Scientist: What surface of the target, the major tail protein from Streptomyces, does this nanobody cover? Numbering runs sequentially along each chain, with no antibody scheme.

The target is MATETHAFVDWTSRDSDQRATGAMDGRTVTVRGPLRETDLNEEYTGFGTSSFDPSLPTSDAIELKSKPENPEFTVDFGAEVHDAVFYLGSLGSILTLPVDTVATKLSGDQDFTVENNNVVVGVAKNATATAPSDSNGSVRISRPTPFRSITFNLKPNAAIEEDGVMLQIGG

The starting binder is EVQLVESGGGLVQPGGSLRLSCAASGGTRRYKYSGWFRQAPGKEREFVAAISKDSGSTAYADSVKGRFTISADNSKNTAYLQMNSLKPEDTAVYYCAKQLFDVWTDWGQGTLVTVSS

The two are predicted to dock like this:
Amino acid sequence: MATETHAFVDWTSRDSDQRATGAMDGRTVTVRGPLRETDLNEEYTGFGTSSFDPSLPTSDAIELKSKPENPEFTVDFGAEVHDAVFYLGSLGSILTLPVDTVATKLSGDQDFTVENNNVVVGVAKNATATAPSDSNGSVRISRPTPFRSITFNLKPNAAIEEDGVMLQIGG
Amino acid sequence: EVQLVESGGGLVQPGGSLRLSCAASGGTRRYKYSGWFRQAPGKEREFVAAISKDSGSTAYADSVKGRFTISADNSKNTAYLQMNSLKPEDTAVYYCAKQLFDVWTDWGQGTLVTVSS
């Protein structure tokens, strides 16, 4: 793999509890789906660790609401792409992509896994004195043909009402 | 940006109860865990209790299990530590903390709990 600088979305606004907008390479990127009220400048120190390769800035991400009803999210990349990278912080959830989609793990914790090519699985952790994060990792998302948008569904991997998942996107 | 203020400390007899509060102010901050730590004179700061914002799961130091209960009211940005059956060994300055994912990053100033007969 080439060791070039990765471009990441610059999240510019959380437009509502259902929509966030950012920019990448002069394009507008949007995410639609249920979002938490997390400030875009809120730090997630896990992004700065070796769970991500390359490591990410610890801020400038959005937080998704993962819920038992398995809500759908839509990412619009602003142009056709052949692949994209999802950087997922504190994933205590199951992220399901369309069946014709291949997710390839690029980095992450041992318990950050991909199943059936299109299902990204993290583990929800319990409280301890060390207060561990849920699973961290990144996946490259590829489809057979170019695509401008992709959907996915997200539900907790535990019997809880909601899991917060940090999302950053790159190319 | 977030300031944490503990309250509810004081002098209490053995067997008594106190309820500590940790109120967040100065802005909205998303965290994964709220926790309580304590430091007795001449000792290192030690973990007391933690609660997960997402799951509600809790953890306690062995020395306080069954006697202390951590809880949170996320709508008020406030965490609580209910301390029952207090012992002289519980005498310490109690600190609340917030963990922004992997690191306990925000700390309060502490509130003194003295348990003496």

Colleague: It covers mostly loops: an acidic stretch around Glu42, a run rich in alanine and threonine leading to Pro132, and a patch around Asp134 and Asp163. Every structure and binding effect here comes from computation rather than measurement.

Scientist: With R30K, Y33L and S57L as the first step, is binding tightened or loosened?

Colleague: Greatly loosened, by the look of the prediction. Originally, binder Arg30 rests against target Thr38 and Glu42, while binder Tyr33 and Ser57 hydrogen-bond to the target backbone at Pro132 and Ala127. Leucine side chains cannot make such bonds, but the variant has no reliable pose, so no single mutation can be blamed.

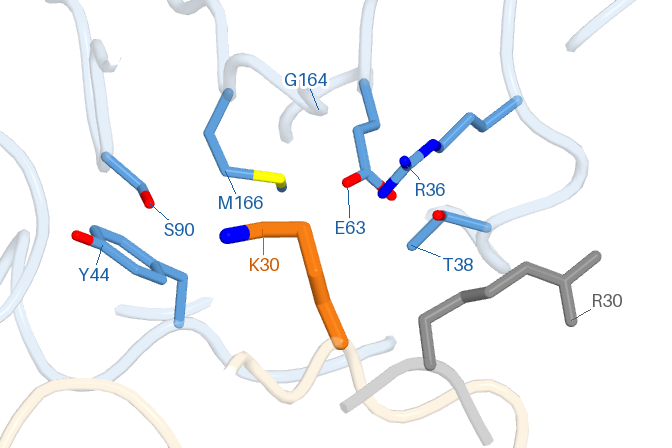
R30K, with the old side chain gray, the new one orange, and target residues including Thr38, Tyr44 and Glu63 blue. In every panel, a dashed line is a polar contact in that particular model; only those that persist from model to model count as bonds in the text.

Scientist: How does R30A alone look for binding?

Colleague: Poor; predicted binding deteriorates, and the pose becomes uncertain. Alanine removes a long, positive CDR1 side chain from beside target Glu42, contact this design may depend on.

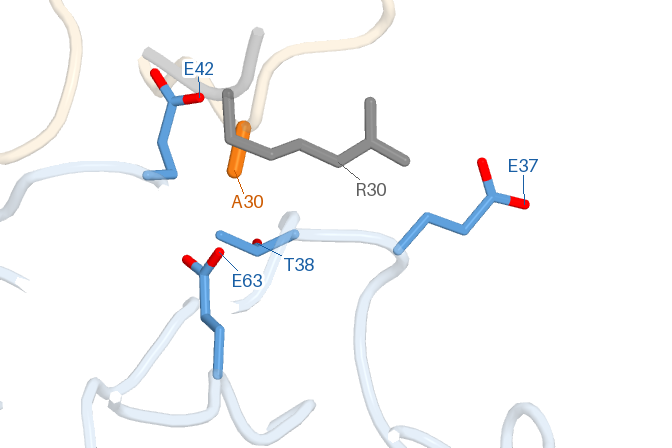
R30A with target Glu37, Thr38, Glu42 and Glu63.

Scientist: Is the R29Y, S57Y, L100F variant predicted to strengthen or weaken binding?

Colleague: To weaken it severely. In the starting design, binder Arg29 touches target Glu42, Ser57 lies against target Asn126, and CDR3's Leu100 only grazes the acidic stretch. The new rings may be hard to accommodate, but there is no trustworthy placement to show that.

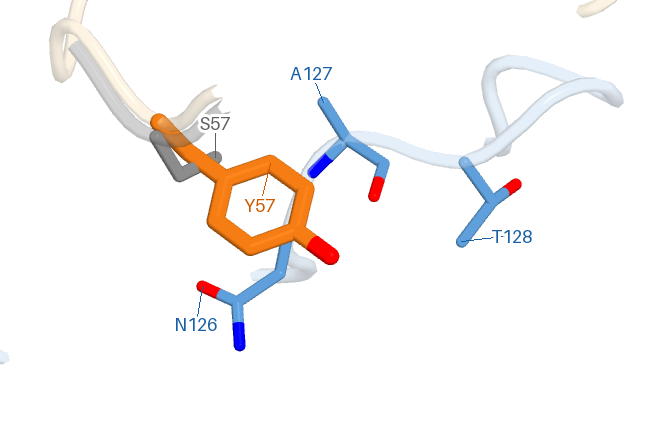
S57Y, laid onto the earlier design's pose, with target Asn126, Ala127 and Thr128.

Scientist: Does D54Y with L100F weaken binding?

Colleague: Yes, sharply, in the prediction. Asp54 in the binder's CDR2 forms a salt bridge with target Arg36, though it also sits near the like charge of target Asp163. Tyrosine removes both attraction and repulsion, and the pair of mutations leaves no convincing pose.

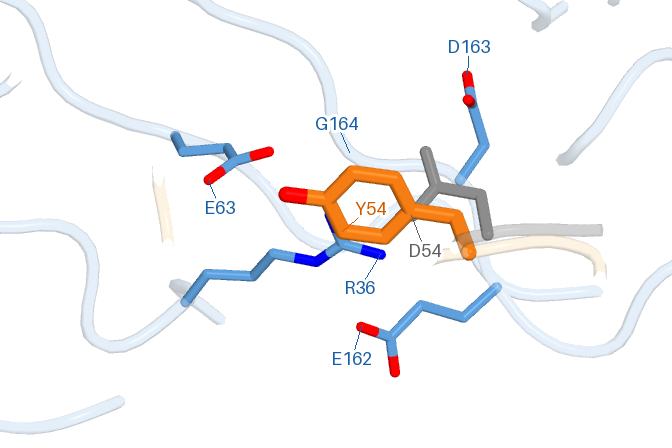
D54Y, laid onto the earlier design's pose, with target Arg36, Glu162 and Asp163.

Scientist: With R30S, D54Y and L100G, is binding tightened or loosened?

Colleague: Much loosened, the prediction suggests. Binder positions 30 and 100 both shrink beside the acidic stretch, and the bridge to target Arg36 is again impossible. That may leave too little grip, though the placement is too uncertain to say. The starting design remains the incumbent, our best so far.

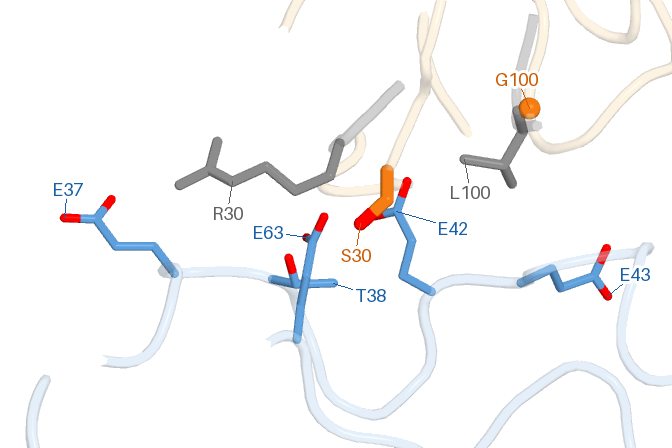
R30S and L100G, laid onto the earlier design's pose, with target Thr38, Glu42 and Glu43.

Scientist: How does S52R with S55G look?

Colleague: Very promising: predicted binding improves greatly, making this the incumbent. Binder Ser52 hardly reaches target Ala127, whereas arginine lies against Ala124, hydrogen-bonds to the Lys125 backbone and forms salt bridges with Asp134 and Asp163. Binder Lys32, already paired with those aspartates, gains bonds to the target backbone at Ser90 and Gly164. Position 55 merely brushes target Ile160 either way. More positive charge in an acidic patch is the likely explanation, although the glycine's share is not isolated.

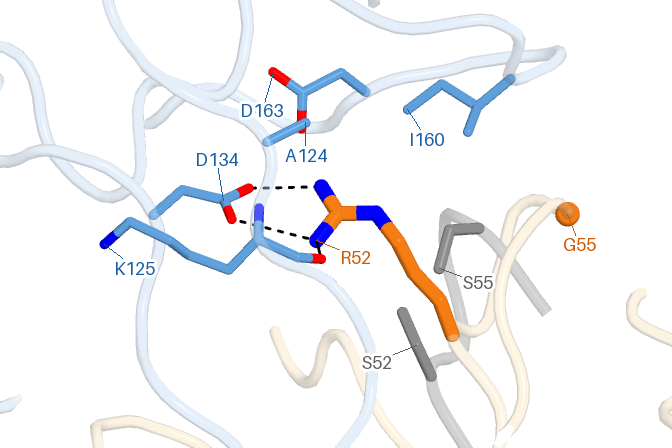
S52R and S55G with target Ala124, Lys125, Asp134, Ile160 and Asp163.

Scientist: On that incumbent, is R30A with D54Y and L100F predicted to strengthen or weaken binding?

Colleague: To weaken it greatly, with no dependable pose. In the incumbent, binder Arg30 bridges to target Glu63 and bonds to the backbone of Asp39, Glu42 and Ala61, while binder Asp54 still pairs with target Arg36. Giving up both charged anchors plausibly costs too much here.

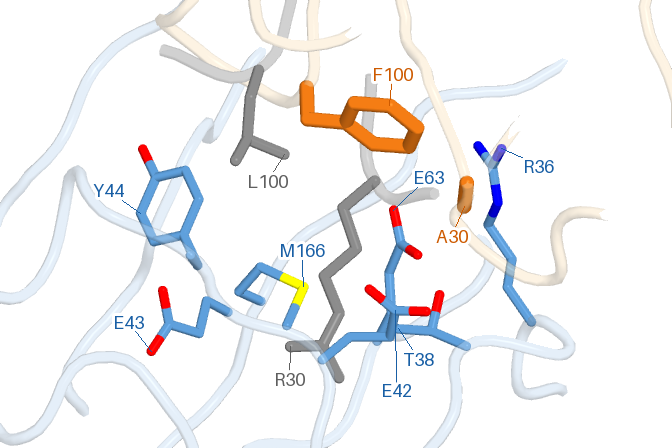
R30A and L100F with target Glu42, Glu43, Tyr44, Glu63 and Met166.

Scientist: Does D54Y with L100F weaken binding on this incumbent?

Colleague: Yes, predicted binding falls a long way. Binder Tyr54 packs against and hydrogen-bonds to target Arg36, but the salt bridge and a backbone bond to target Glu161 disappear. Binder Phe100 meets target Glu43 and Tyr44, which leucine only skims, while binder Tyr33 loses a bond to target Asn126. The new packing apparently fails to repay the lost polar contacts.

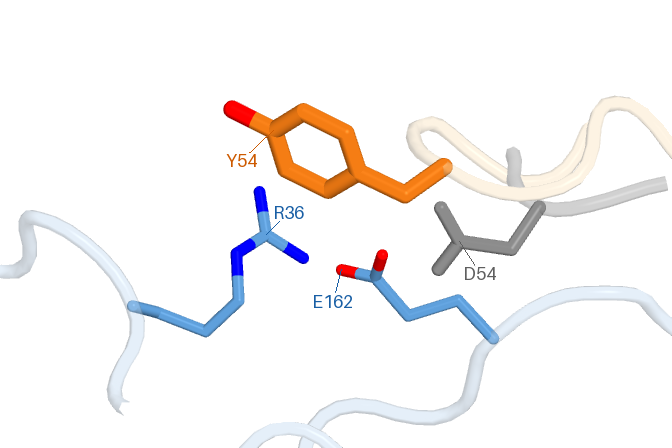
D54Y with target Arg36 and Glu162.

Scientist: With D54Y, Q99G and L100F together, is binding tightened or loosened?

Colleague: Tightened, going by the prediction, and all three enter the incumbent. Binder Tyr54 packs against target Arg36, Glu161 and Glu162, keeping the Glu161 backbone bond without aspartate's repulsion from Glu162. Binder Phe100 settles against target Tyr44 and Ser90. Glycine gives up Gln99's hydrogen bond to target Ala131, but binder Asp102 now bonds to that residue, backbone to backbone. Binder Tyr33 loses its hold on target Lys125 and Asn126.

Only Q99G separates this from the previous step, so it makes the difference in this combination. Glycine may give CDR3 the room or flexibility to seat differently.

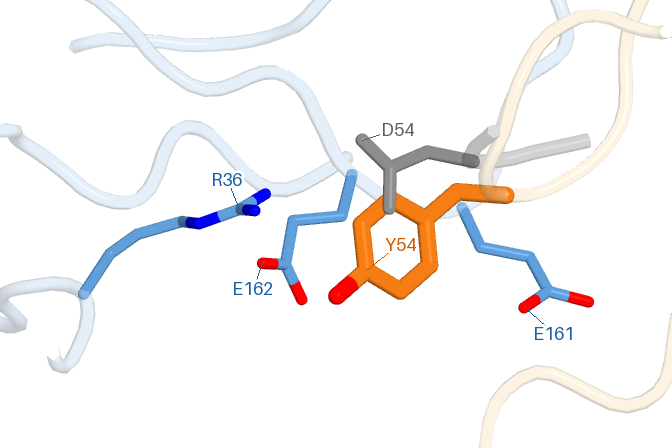
D54Y with target Arg36, Glu161 and Glu162.

Scientist: How does R29Y with R52N look?

Colleague: Very poor; predicted binding deteriorates badly and no clear pose emerges. Binder Arg29 makes only glancing contact with target Glu42, whereas Arg52 bridges to target Asp134 and Asp163. Short, neutral asparagine cannot replace those bridges, making it the likelier cause, though both mutations remove positive charge.

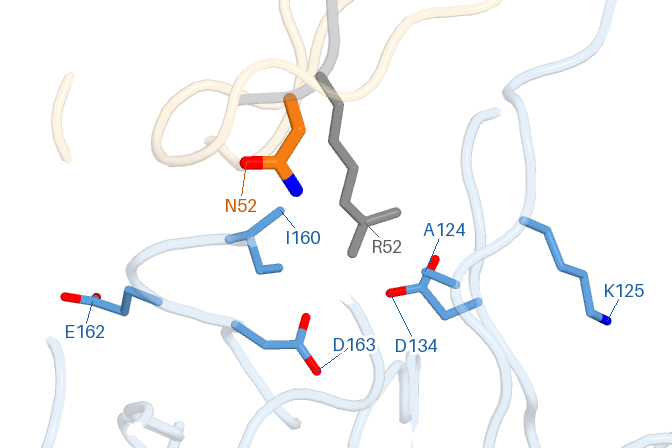
R52N with target Lys125, Asp134 and Asp163.

Scientist: Is the Y33D, A50T variant predicted to strengthen or weaken binding?

Colleague: To weaken it drastically, leaving the placement unresolved. Binder Tyr33 lies across target Ala127, Ala131 and Pro132. Aspartate removes that ring and brings negative charge toward target Asp134, while threonine enlarges binder Ala50 beside the same loop. Either could contribute.

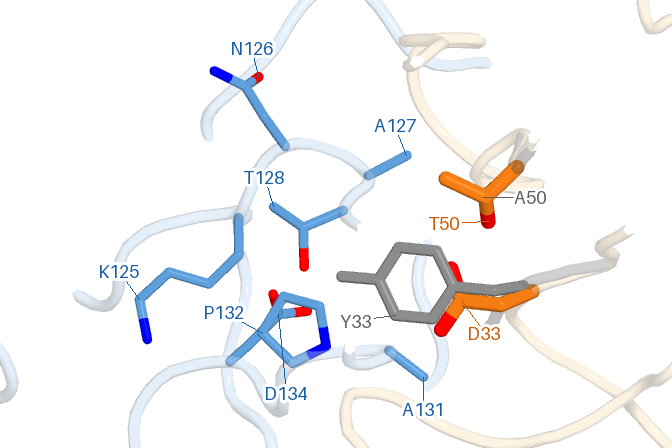
Y33D and A50T, laid onto the earlier design's pose, with target Ala127, Thr128, Pro132 and Asp134.

Scientist: Does A50Y alone weaken binding?

Colleague: Yes, heavily, as modelled. Binder Ala50 only just reaches target Ala127 and Thr128, but light contact need not mean spare room. Tyrosine probably crowds that loop, although no credible pose is available to confirm it.

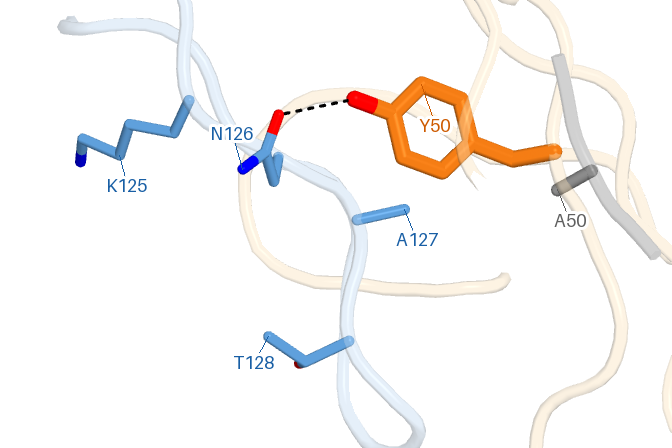
A50Y with target Asn126, Ala127 and Thr128.

Scientist: With Y33G and D102M, is binding tightened or loosened?

Colleague: Far looser, by the look of the model. Glycine forfeits the binder ring's packing and its bond to target Pro132. Methionine retains the backbone link to target Ala131 but loses Asp102's bond to target Ser133. Binder Phe101 gains a backbone bond to target Pro132 yet leaves Tyr44. Both mutations loosen the hold on one target loop, which probably explains the loss.

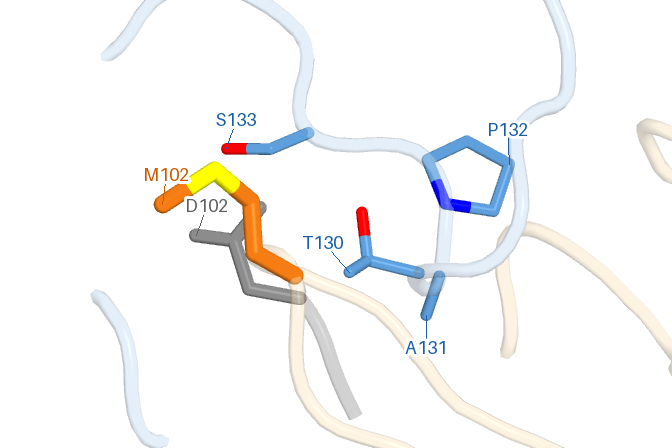
D102M with target Ala131, Pro132 and Ser133.

Scientist: How does R30A look on the current incumbent?

Colleague: Promising: predicted binding improves, and it is carried forward. Arginine's contacts with target Thr38, Asp39 and Glu42 go, but binder Ala30 packs against target Tyr44 and Met166, with its backbone bonding to Tyr44. Binder Thr28 takes over bonding to target Asp39, and binder Arg29 engages target Glu43 and Tyr44. The smaller residue seems to let CDR1 resettle. The same mutation fares badly in earlier designs, so its benefit appears to depend on the other changes now present.

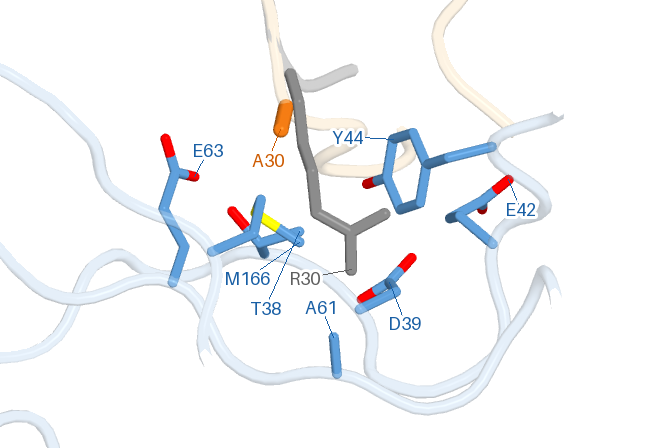
R30A with target Thr38, Asp39, Glu42, Tyr44 and Met166.

Scientist: Is the D102G variant predicted to strengthen or weaken binding?

Colleague: To weaken it greatly. The backbone link to target Ala131 survives, but packing against Pro132 and Ser133 and the bond to Ser133 vanish. Farther off, binder Arg29 loses target Glu43 and Tyr44, and binder Tyr54 loses its Glu161 bond. This aspartate may steady the whole interface.

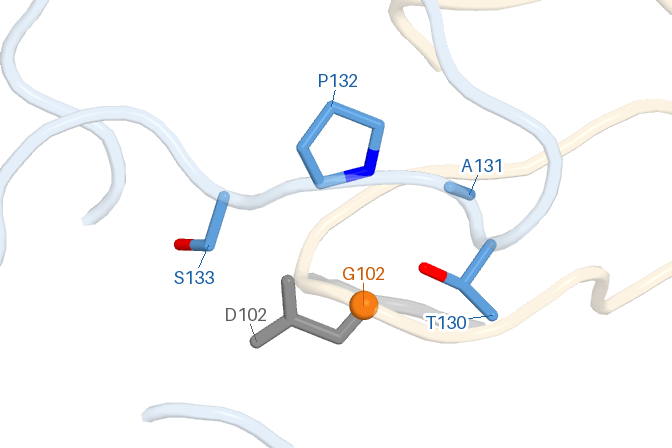
D102G with target Ala131, Pro132 and Ser133.

Scientist: Does R52K with G99K weaken binding?

Colleague: Yes, by a wide predicted margin. Binder Lys52 keeps target Lys125 and Asp134 but misses Ala124 and Asp163, perhaps because it lacks arginine's broad, forked tip. Binder Lys99 bonds to target Ala131, as glutamine does, and binder Asp102 loses its backbone bond there. That fits position 99 needing to stay small, though the two effects cannot be separated.

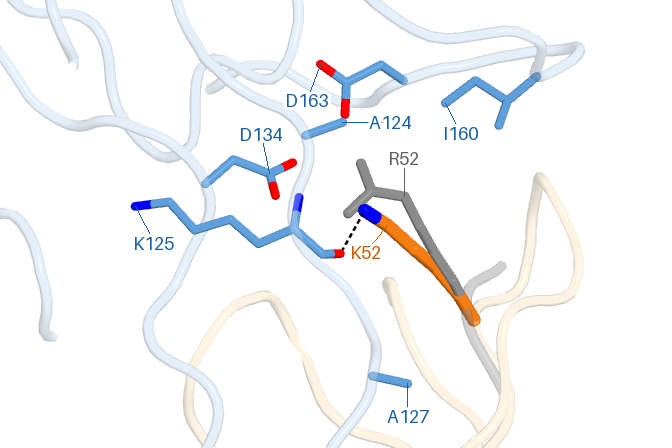
R52K with target Ala124, Lys125, Asp134 and Asp163.

Scientist: Which design is best overall?

Colleague: The one carrying R30A, S52R, D54Y, S55G, Q99G and L100F. It has a confidently modelled interface and is predicted to bind far better than the start.

Its sequence is EVQLVESGGGLVQPGGSLRLSCAASGGTRAYKYSGWFRQAPGKEREFVAAIRKYGGSTAYADSVKGRFTISADNSKNTAYLQMNSLKPEDTAVYYCAKGFFDVWTDWGQGTLVTVSS

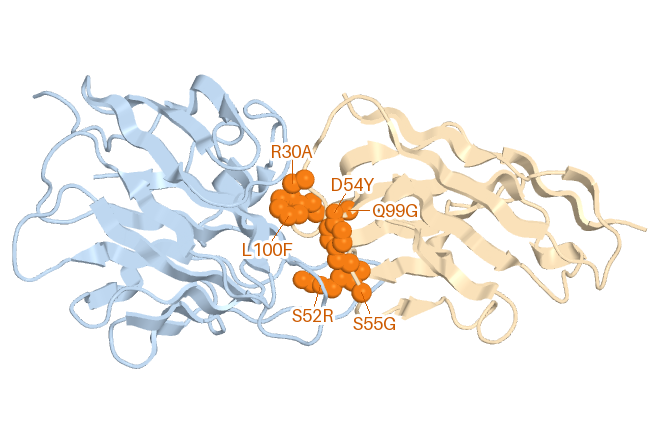
The final complex, with the target pale blue, the binder pale orange and side chains that differ from the start as orange spheres.

Scientist: So what does this target want from a binder?

Colleague: The predictions favor positive side chains, Lys32 and Arg52, reaching target Asp134 and Asp163. Along the target loop from Asn126 to Ser133, they favor binder Tyr33 and Trp104 for packing, and Ser57 and Asp102 for bonds to exposed backbone. Binder Phe100 and Phe101 supply rings around target Tyr44, and binder Arg29 pairs with target Glu42.

Some preferences are conditional. Tyr54 and Phe100 pay off together only with Gly99, and Ala30 only once those are in place. The predictions argue against bulk at binder position 50 and against stripping the side chain from 102. With less certainty, since other mutations accompany them, they also disfavor replacing Tyr33 or Arg52, or putting a long side chain back at 99.